Client: The target is a DUF2188 domain-containing protein from Enterobacterales.

Target sequence: MFNENFLPPDPDNPGWVIAWGVVKSEKWDLAGVYGNQEDANAKAEEMGDDYQVHFGSHKLGTKDFIWND

Starting minibinder: SLEMEKATVAIAQGISAYFVEKVKENANERVLRGVKTFKAIVDILIKRVKDEEVRQSLYGVSLLALHLAQKAERKIKAAQ

Structure prediction before any mutation:
Amino acid sequence: MFNENFLPPDPDNPGWVIAWGVVKSEKWDLAGVYGNQEDANAKAEEMGDDYQVHFGSHKLGTKDFIWND
Amino acid sequence: SLEMEKATVAIAQGISAYFVEKVKENANERVLRGVKTFKAIVDILIKRVKDEEVRQSLYGVSLLALHLAQKAERKIKAAQ
């Protein structure tokens, strides 16, 4: 599902990687994680207005994604 | 050469590890400027290297540097 093979490890959270995430906050969904904003923006456009792009950290093997404002 | 490009990756990864610790220890304006400058240099290298695996490794370093810059910015703002 997610192409995680070049994403750098999050130095603060073992098992997490730094990524651009495409997320829906209401009825949580993580549609994808990406290494650049452009790919994430394209996915968010495909998914619709409920999805947002954030730069954050993704737990490998899950749908978990966190970011800071 | 590929050997030089691999050495470049190793150096960039070492510098990123240095900044991980500096941002953790003391995230000030000098550190933030250093991280941003480092990212800019890595982004130039990404465009110039020939080997795709080298490019992907450097891209990971660039992404980590972006993370560190944002972390430094948050810590500086929180200290105001």

Consultant: Every structure and binding effect here is a computed prediction, not a laboratory measurement.

Client: The first trial is L63M. Binder Leu63, on helix 3, touches target Pro8, Ile18, Gly35 and Phe55. What does the replacement do to affinity?

Consultant: It reduces predicted affinity, so the starting design remains the reference, our best so far. Met63 adds target Leu7 and Ala19 but loses Phe55, while binder Leu64 loses target Pro8. The longer, unbranched chain probably fits this hydrophobic patch less neatly.

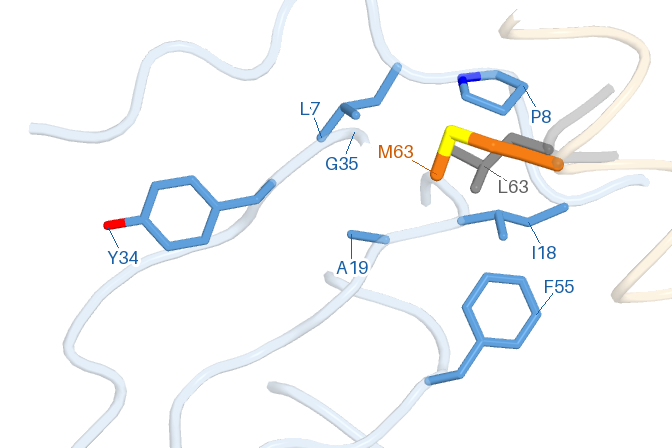
L63M, with the old side chain gray, the new one orange and target residues blue, including Pro8, Ile18 and Phe55. Only one of the repeated predictions is pictured each time, with dashes for its possible hydrogen bonds; the discussion ignores those that don't recur across predictions.

Client: Binder Arg74, late in helix 3, rests against target Asn68. Is R74M better, worse or a tie?

Consultant: Worse, as modelled. Met74 still meets Asn68, so the contacts don't explain it. Losing a positive charge may matter against this acidic target.

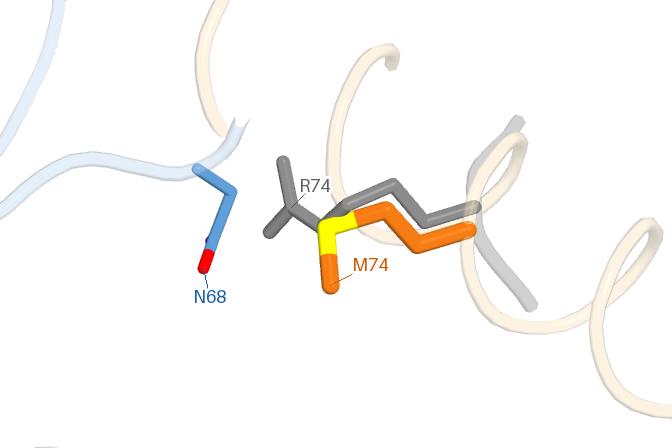
R74M beside target Asn68.

Client: Binder Leu66 lies against target strand residues Trp20 and Phe55. Can L66I out-bind the reference?

Consultant: No, it is predicted to fall short. Ile66 keeps Phe55 but loses Trp20. Branching nearer the backbone seems to cost the reach needed to span the rings.

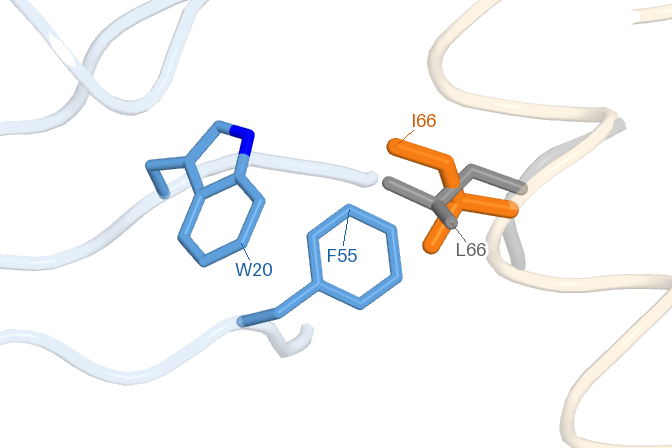
L66I with target Trp20 and Phe55.

Client: Does R74P, replacing the arginine next to target Asn68, reduce the binder's hold?

Consultant: Yes, the predicted hold is greatly reduced. Pro74 makes no lasting target contact. Besides removing the charge, proline lacks a backbone hydrogen-bond donor and probably disturbs the helix.

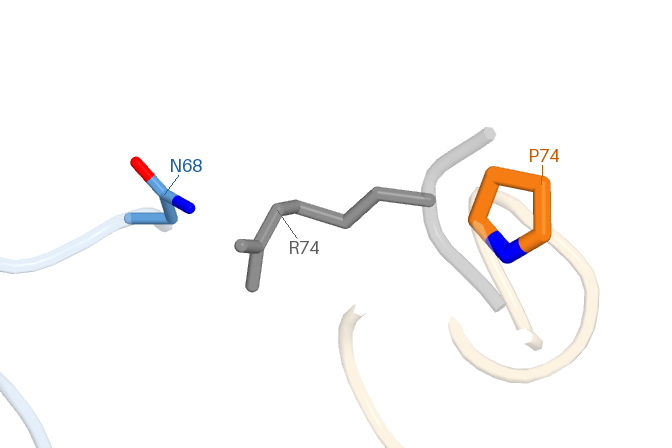
R74P beside target Asn68.

Client: What does L63Q do to affinity, changing the leucine amid target Pro8, Ile18, Gly35 and Phe55?

Consultant: It sharply reduces predicted affinity. The variant cannot be placed reliably on the target. A polar amide is probably costly to bury on such a nonpolar surface.

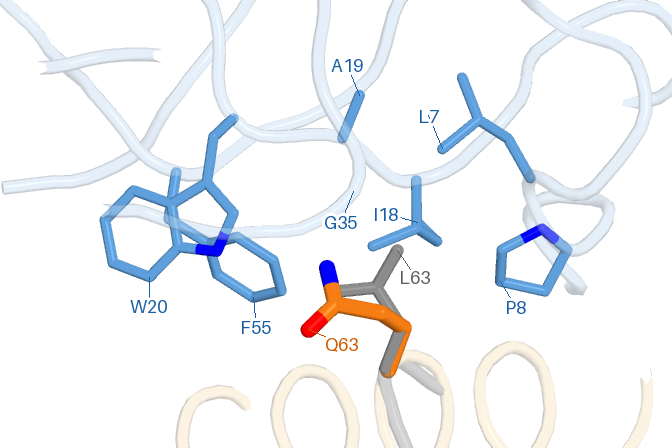
L63Q laid onto the earlier design's pose, with target residues including Pro8, Ile18, Gly35 and Phe55.

Client: Binder His67 touches target Pro11, Ile18 and Phe55. How would you tag H67Q: better, worse or tie?

Consultant: Worse, by prediction. Gln67 keeps Ile18 and Phe55 and hydrogen-bonds to target Asp10, but loses Pro11. Target Ile18 also trades binder Leu63 for Leu64, which loses target Pro8. The new bond apparently cannot make up for the ring's packing.

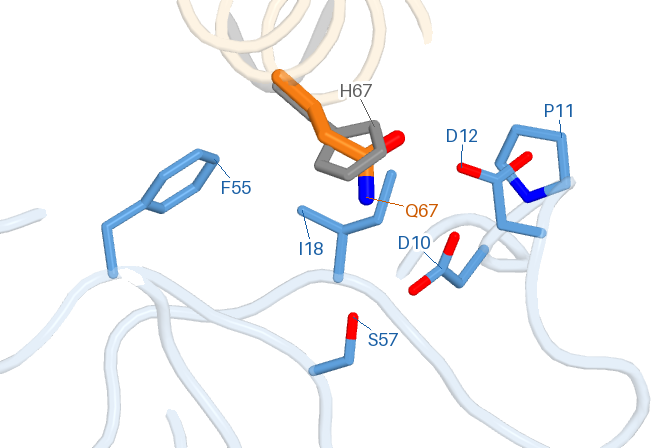
H67Q among target residues including Asp10, Pro11, Ile18 and Phe55.

Client: Binder Lys71 forms a salt bridge with Asp12 in a target loop. Can K71Y out-bind the reference?

Consultant: No, its predicted binding falls far short. No dependable bound arrangement emerges. Tyrosine is bulky and neutral, so losing the charge pair is a likely cause.

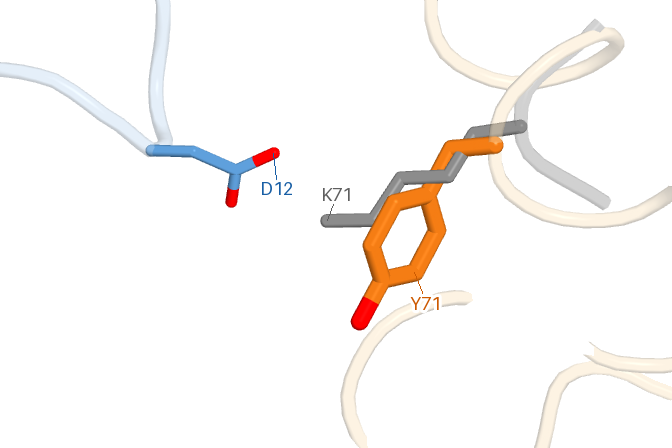
K71Y with target Asp12.

Client: Binder Gly60, in helix 3, only grazes target Phe6 and Pro8. Does G60A weaken the hold?

Consultant: No, the predicted hold becomes firmer, and G60A is carried forward in the new reference. Ala60 settles against Pro8. Its methyl group probably fills a small gap, and alanine also favors a helix more than glycine does.

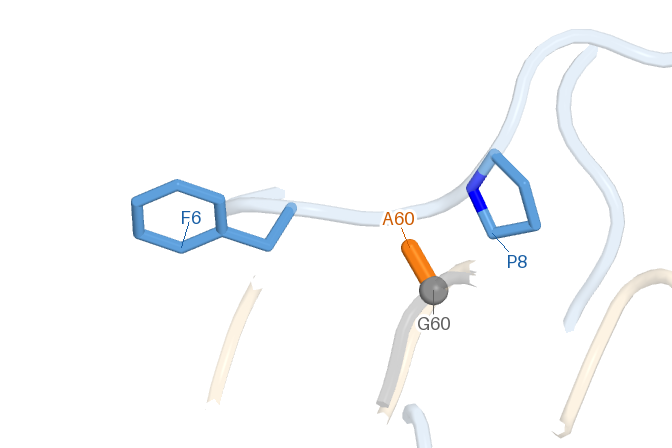
G60A with target Phe6 and Pro8.

Client: L66G removes the binder side chain spanning target Trp20 and Phe55. What happens to affinity?

Consultant: Predicted affinity drops steeply. Gly66 merely brushes Phe55, and binder Val20, on helix 1, loses target Pro11. As with isoleucine, poorer coverage of the aromatic patch is a likely cause, and glycine may also loosen the helix.

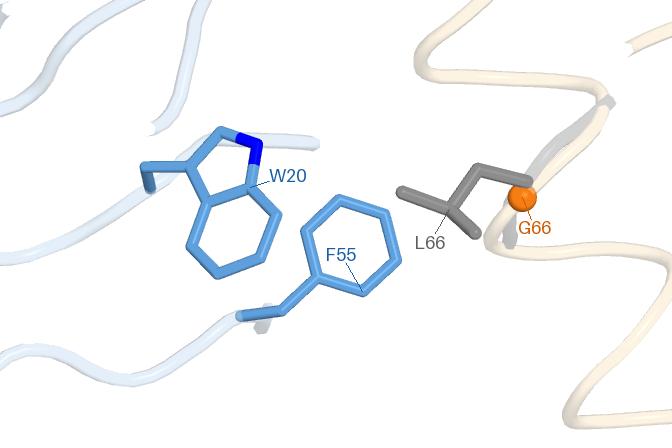
L66G with target Trp20 and Phe55.

Client: Binder Gln56 leans on Phe6 in a target loop. Is Q56N better, worse or a tie?

Consultant: A predicted tie, so Gln56 stays. Asn56 still reaches Phe6, suggesting that a shorter amide serves equally well.

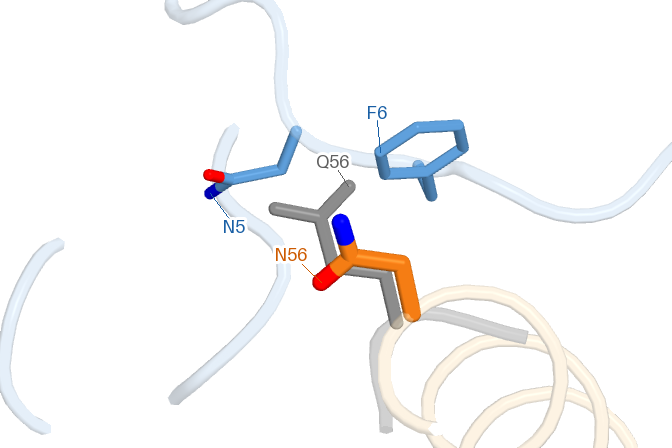
Q56N with target Asn5 and Phe6.

Client: Can K71L, replacing the lysine paired with target Asp12, out-bind the reference?

Consultant: No, it is expected to bind far more weakly, and its position on the target is uncertain. Leucine suits helices and is smaller than tyrosine, so the missing positive charge looks like their shared problem.

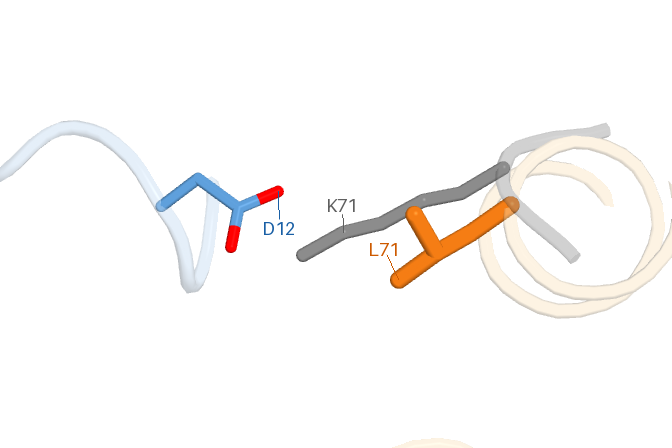
K71L with target Asp12.

Client: L63W puts tryptophan where leucine meets target Pro8, Ile18, Gly35 and Phe55. Does that reduce the hold?

Consultant: Yes, the modelled hold is much reduced, with no trustworthy docking arrangement. Tryptophan is probably too large. Taken with methionine and glutamine, it suggests that this site selects for shape as well as hydrophobicity.

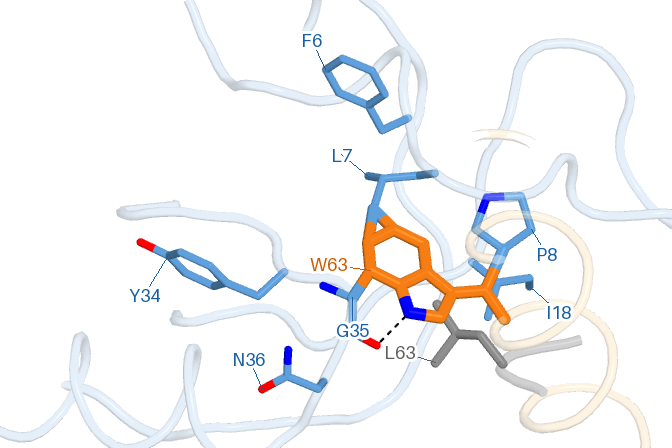
L63W among target residues including Pro8, Ile18 and Gly35.

Client: Binder Tyr59 touches target Gly35 and Asn36 in the starting design, hydrogen-bonding to the Gly35 backbone, but has no consistent contact in the reference. What does Y59N do to affinity?

Consultant: It raises predicted affinity, so Y59N joins G60A in the reference. Asn59 hydrogen-bonds to the Gly35 backbone, although binder Leu63 loses target Ile18. The compact amide may make that bond more readily than the long tyrosine once Ala60 is present.

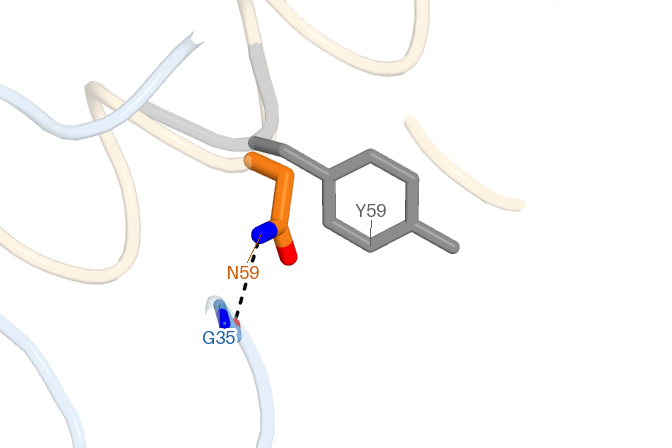
Y59N beside target Gly35.

Client: Q56M replaces the glutamine touching target Phe6. Which tag fits: better, worse or tie?

Consultant: Tie, as computed, and the reference is unchanged. Met56 also lies against Phe6, so a more hydrophobic side chain apparently adds little here.

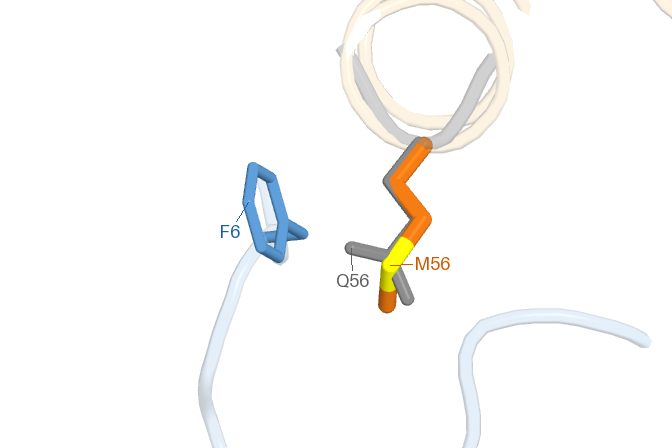
Q56M beside target Phe6.

Client: Can Q56K, putting a charge at that same contact with target Phe6, out-bind the reference?

Consultant: No, it ties in the predictions and is not kept. Lys56 maintains the Phe6 contact, perhaps through its hydrocarbon stem, and gains no salt bridge.

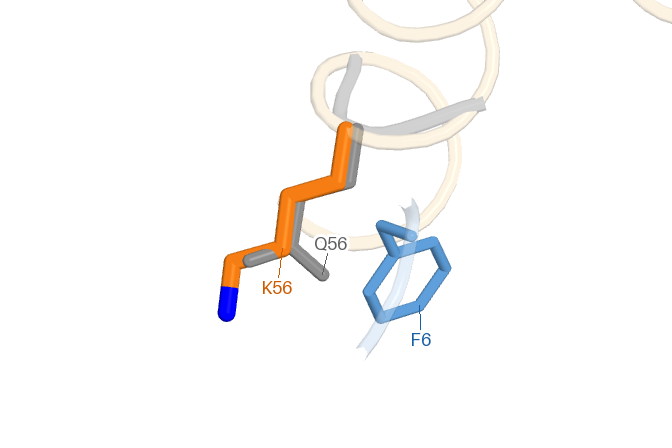
Q56K beside target Phe6.

Client: Binder Leu64 nestles against target Pro8 and Pro11. Does L64R loosen the hold?

Consultant: Yes, the predicted hold is far weaker. No convincing complex emerges, so new contacts cannot be assigned. The nonpolar proline rings probably offer a poor home for a long, charged side chain.

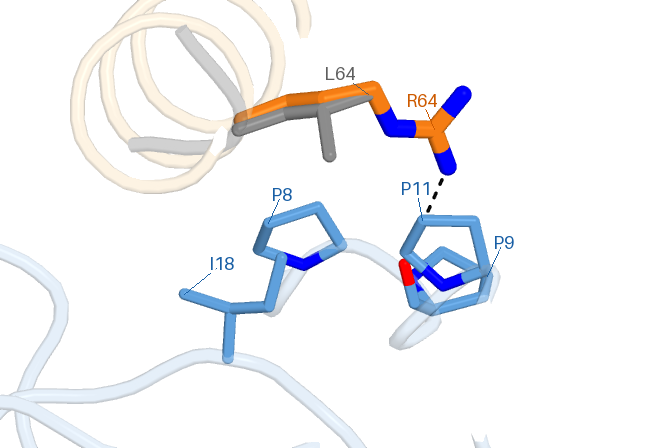
L64R with target Pro8, Pro9, Pro11 and Ile18.

Client: What does Q56W do to affinity, swapping the glutamine beside target Phe6 for a large aromatic?

Consultant: It leaves predicted affinity about the same, so glutamine stays. Trp56 touches target Met1 and Asn3 as well as Phe6. That end of the target may be too mobile for extra contact to pay off.

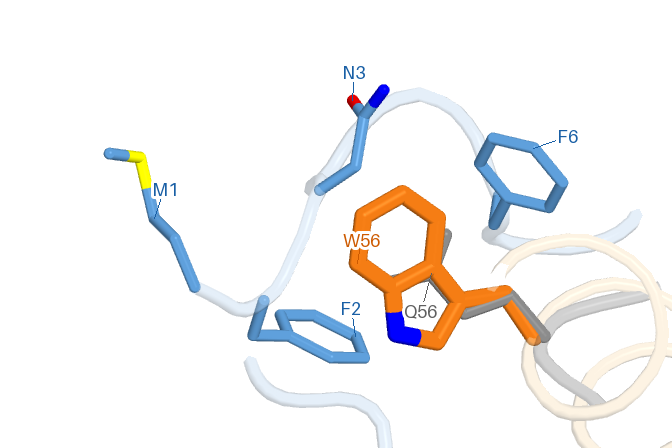
Q56W with target Met1, Phe2, Asn3 and Phe6.

Client: H67Y changes the binder ring lying against target Pro11, Ile18 and Phe55. Better, worse or tie?

Consultant: A predicted tie, and His67 stays. Tyr67 preserves those contacts and adds a hydrogen bond to target Asp12. Set beside glutamine, this suggests that a ring matters more here than an added hydrogen bond.

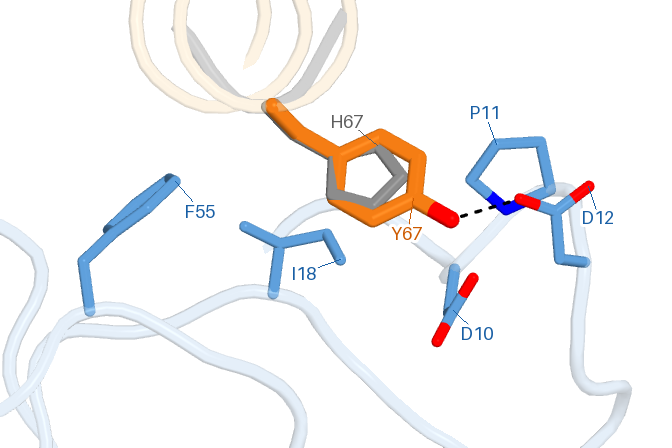
H67Y with target Asp10, Pro11, Asp12, Ile18 and Phe55.

Client: Which design is best overall?

Consultant: Y59N/G60A. It is predicted to bind far better than the starting design, with a confidently modelled interface.

Final sequence: SLEMEKATVAIAQGISAYFVEKVKENANERVLRGVKTFKAIVDILIKRVKDEEVRQSLNAVSLLALHLAQKAERKIKAAQ

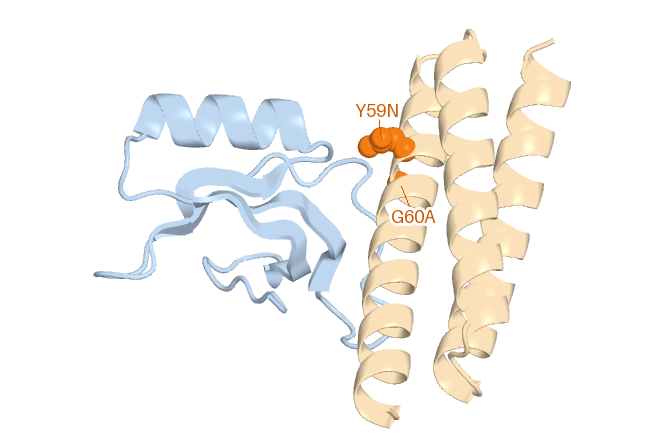
The final complex, with the target pale blue, the binder pale orange and the Y59N/G60A side chains as orange spheres.

Client: What does this target want from a binder?

Consultant: The predictions favor a closely fitted hydrophobic face on binder helix 3. That means Leu63 against target Pro8 and Gly35, Leu64 against target Pro8 and Pro11, and Leu66 across target Trp20 and Phe55. A ring at binder position 67, histidine or tyrosine, covers target Pro11, Ile18 and Phe55.

Around that core, they favor binder Ala60 against target Pro8, Asn59 bonded to the backbone of target Gly35, positive Lys71 paired with target Asp12, and Arg74 near target Asn68. Binder Val20 and Gln70 touch target Pro11 and Phe55 respectively but are untested, while binder position 56 accepts varied side chains without gain.

In the binder, the predictions disfavor polar, oversized or reshaped side chains at 63, arginine at 64, shorter reach at 66, losing the ring at 67, and removing the positive charge at 71 or 74. They also argue against putting glycine or proline in place of this helix's contact residues.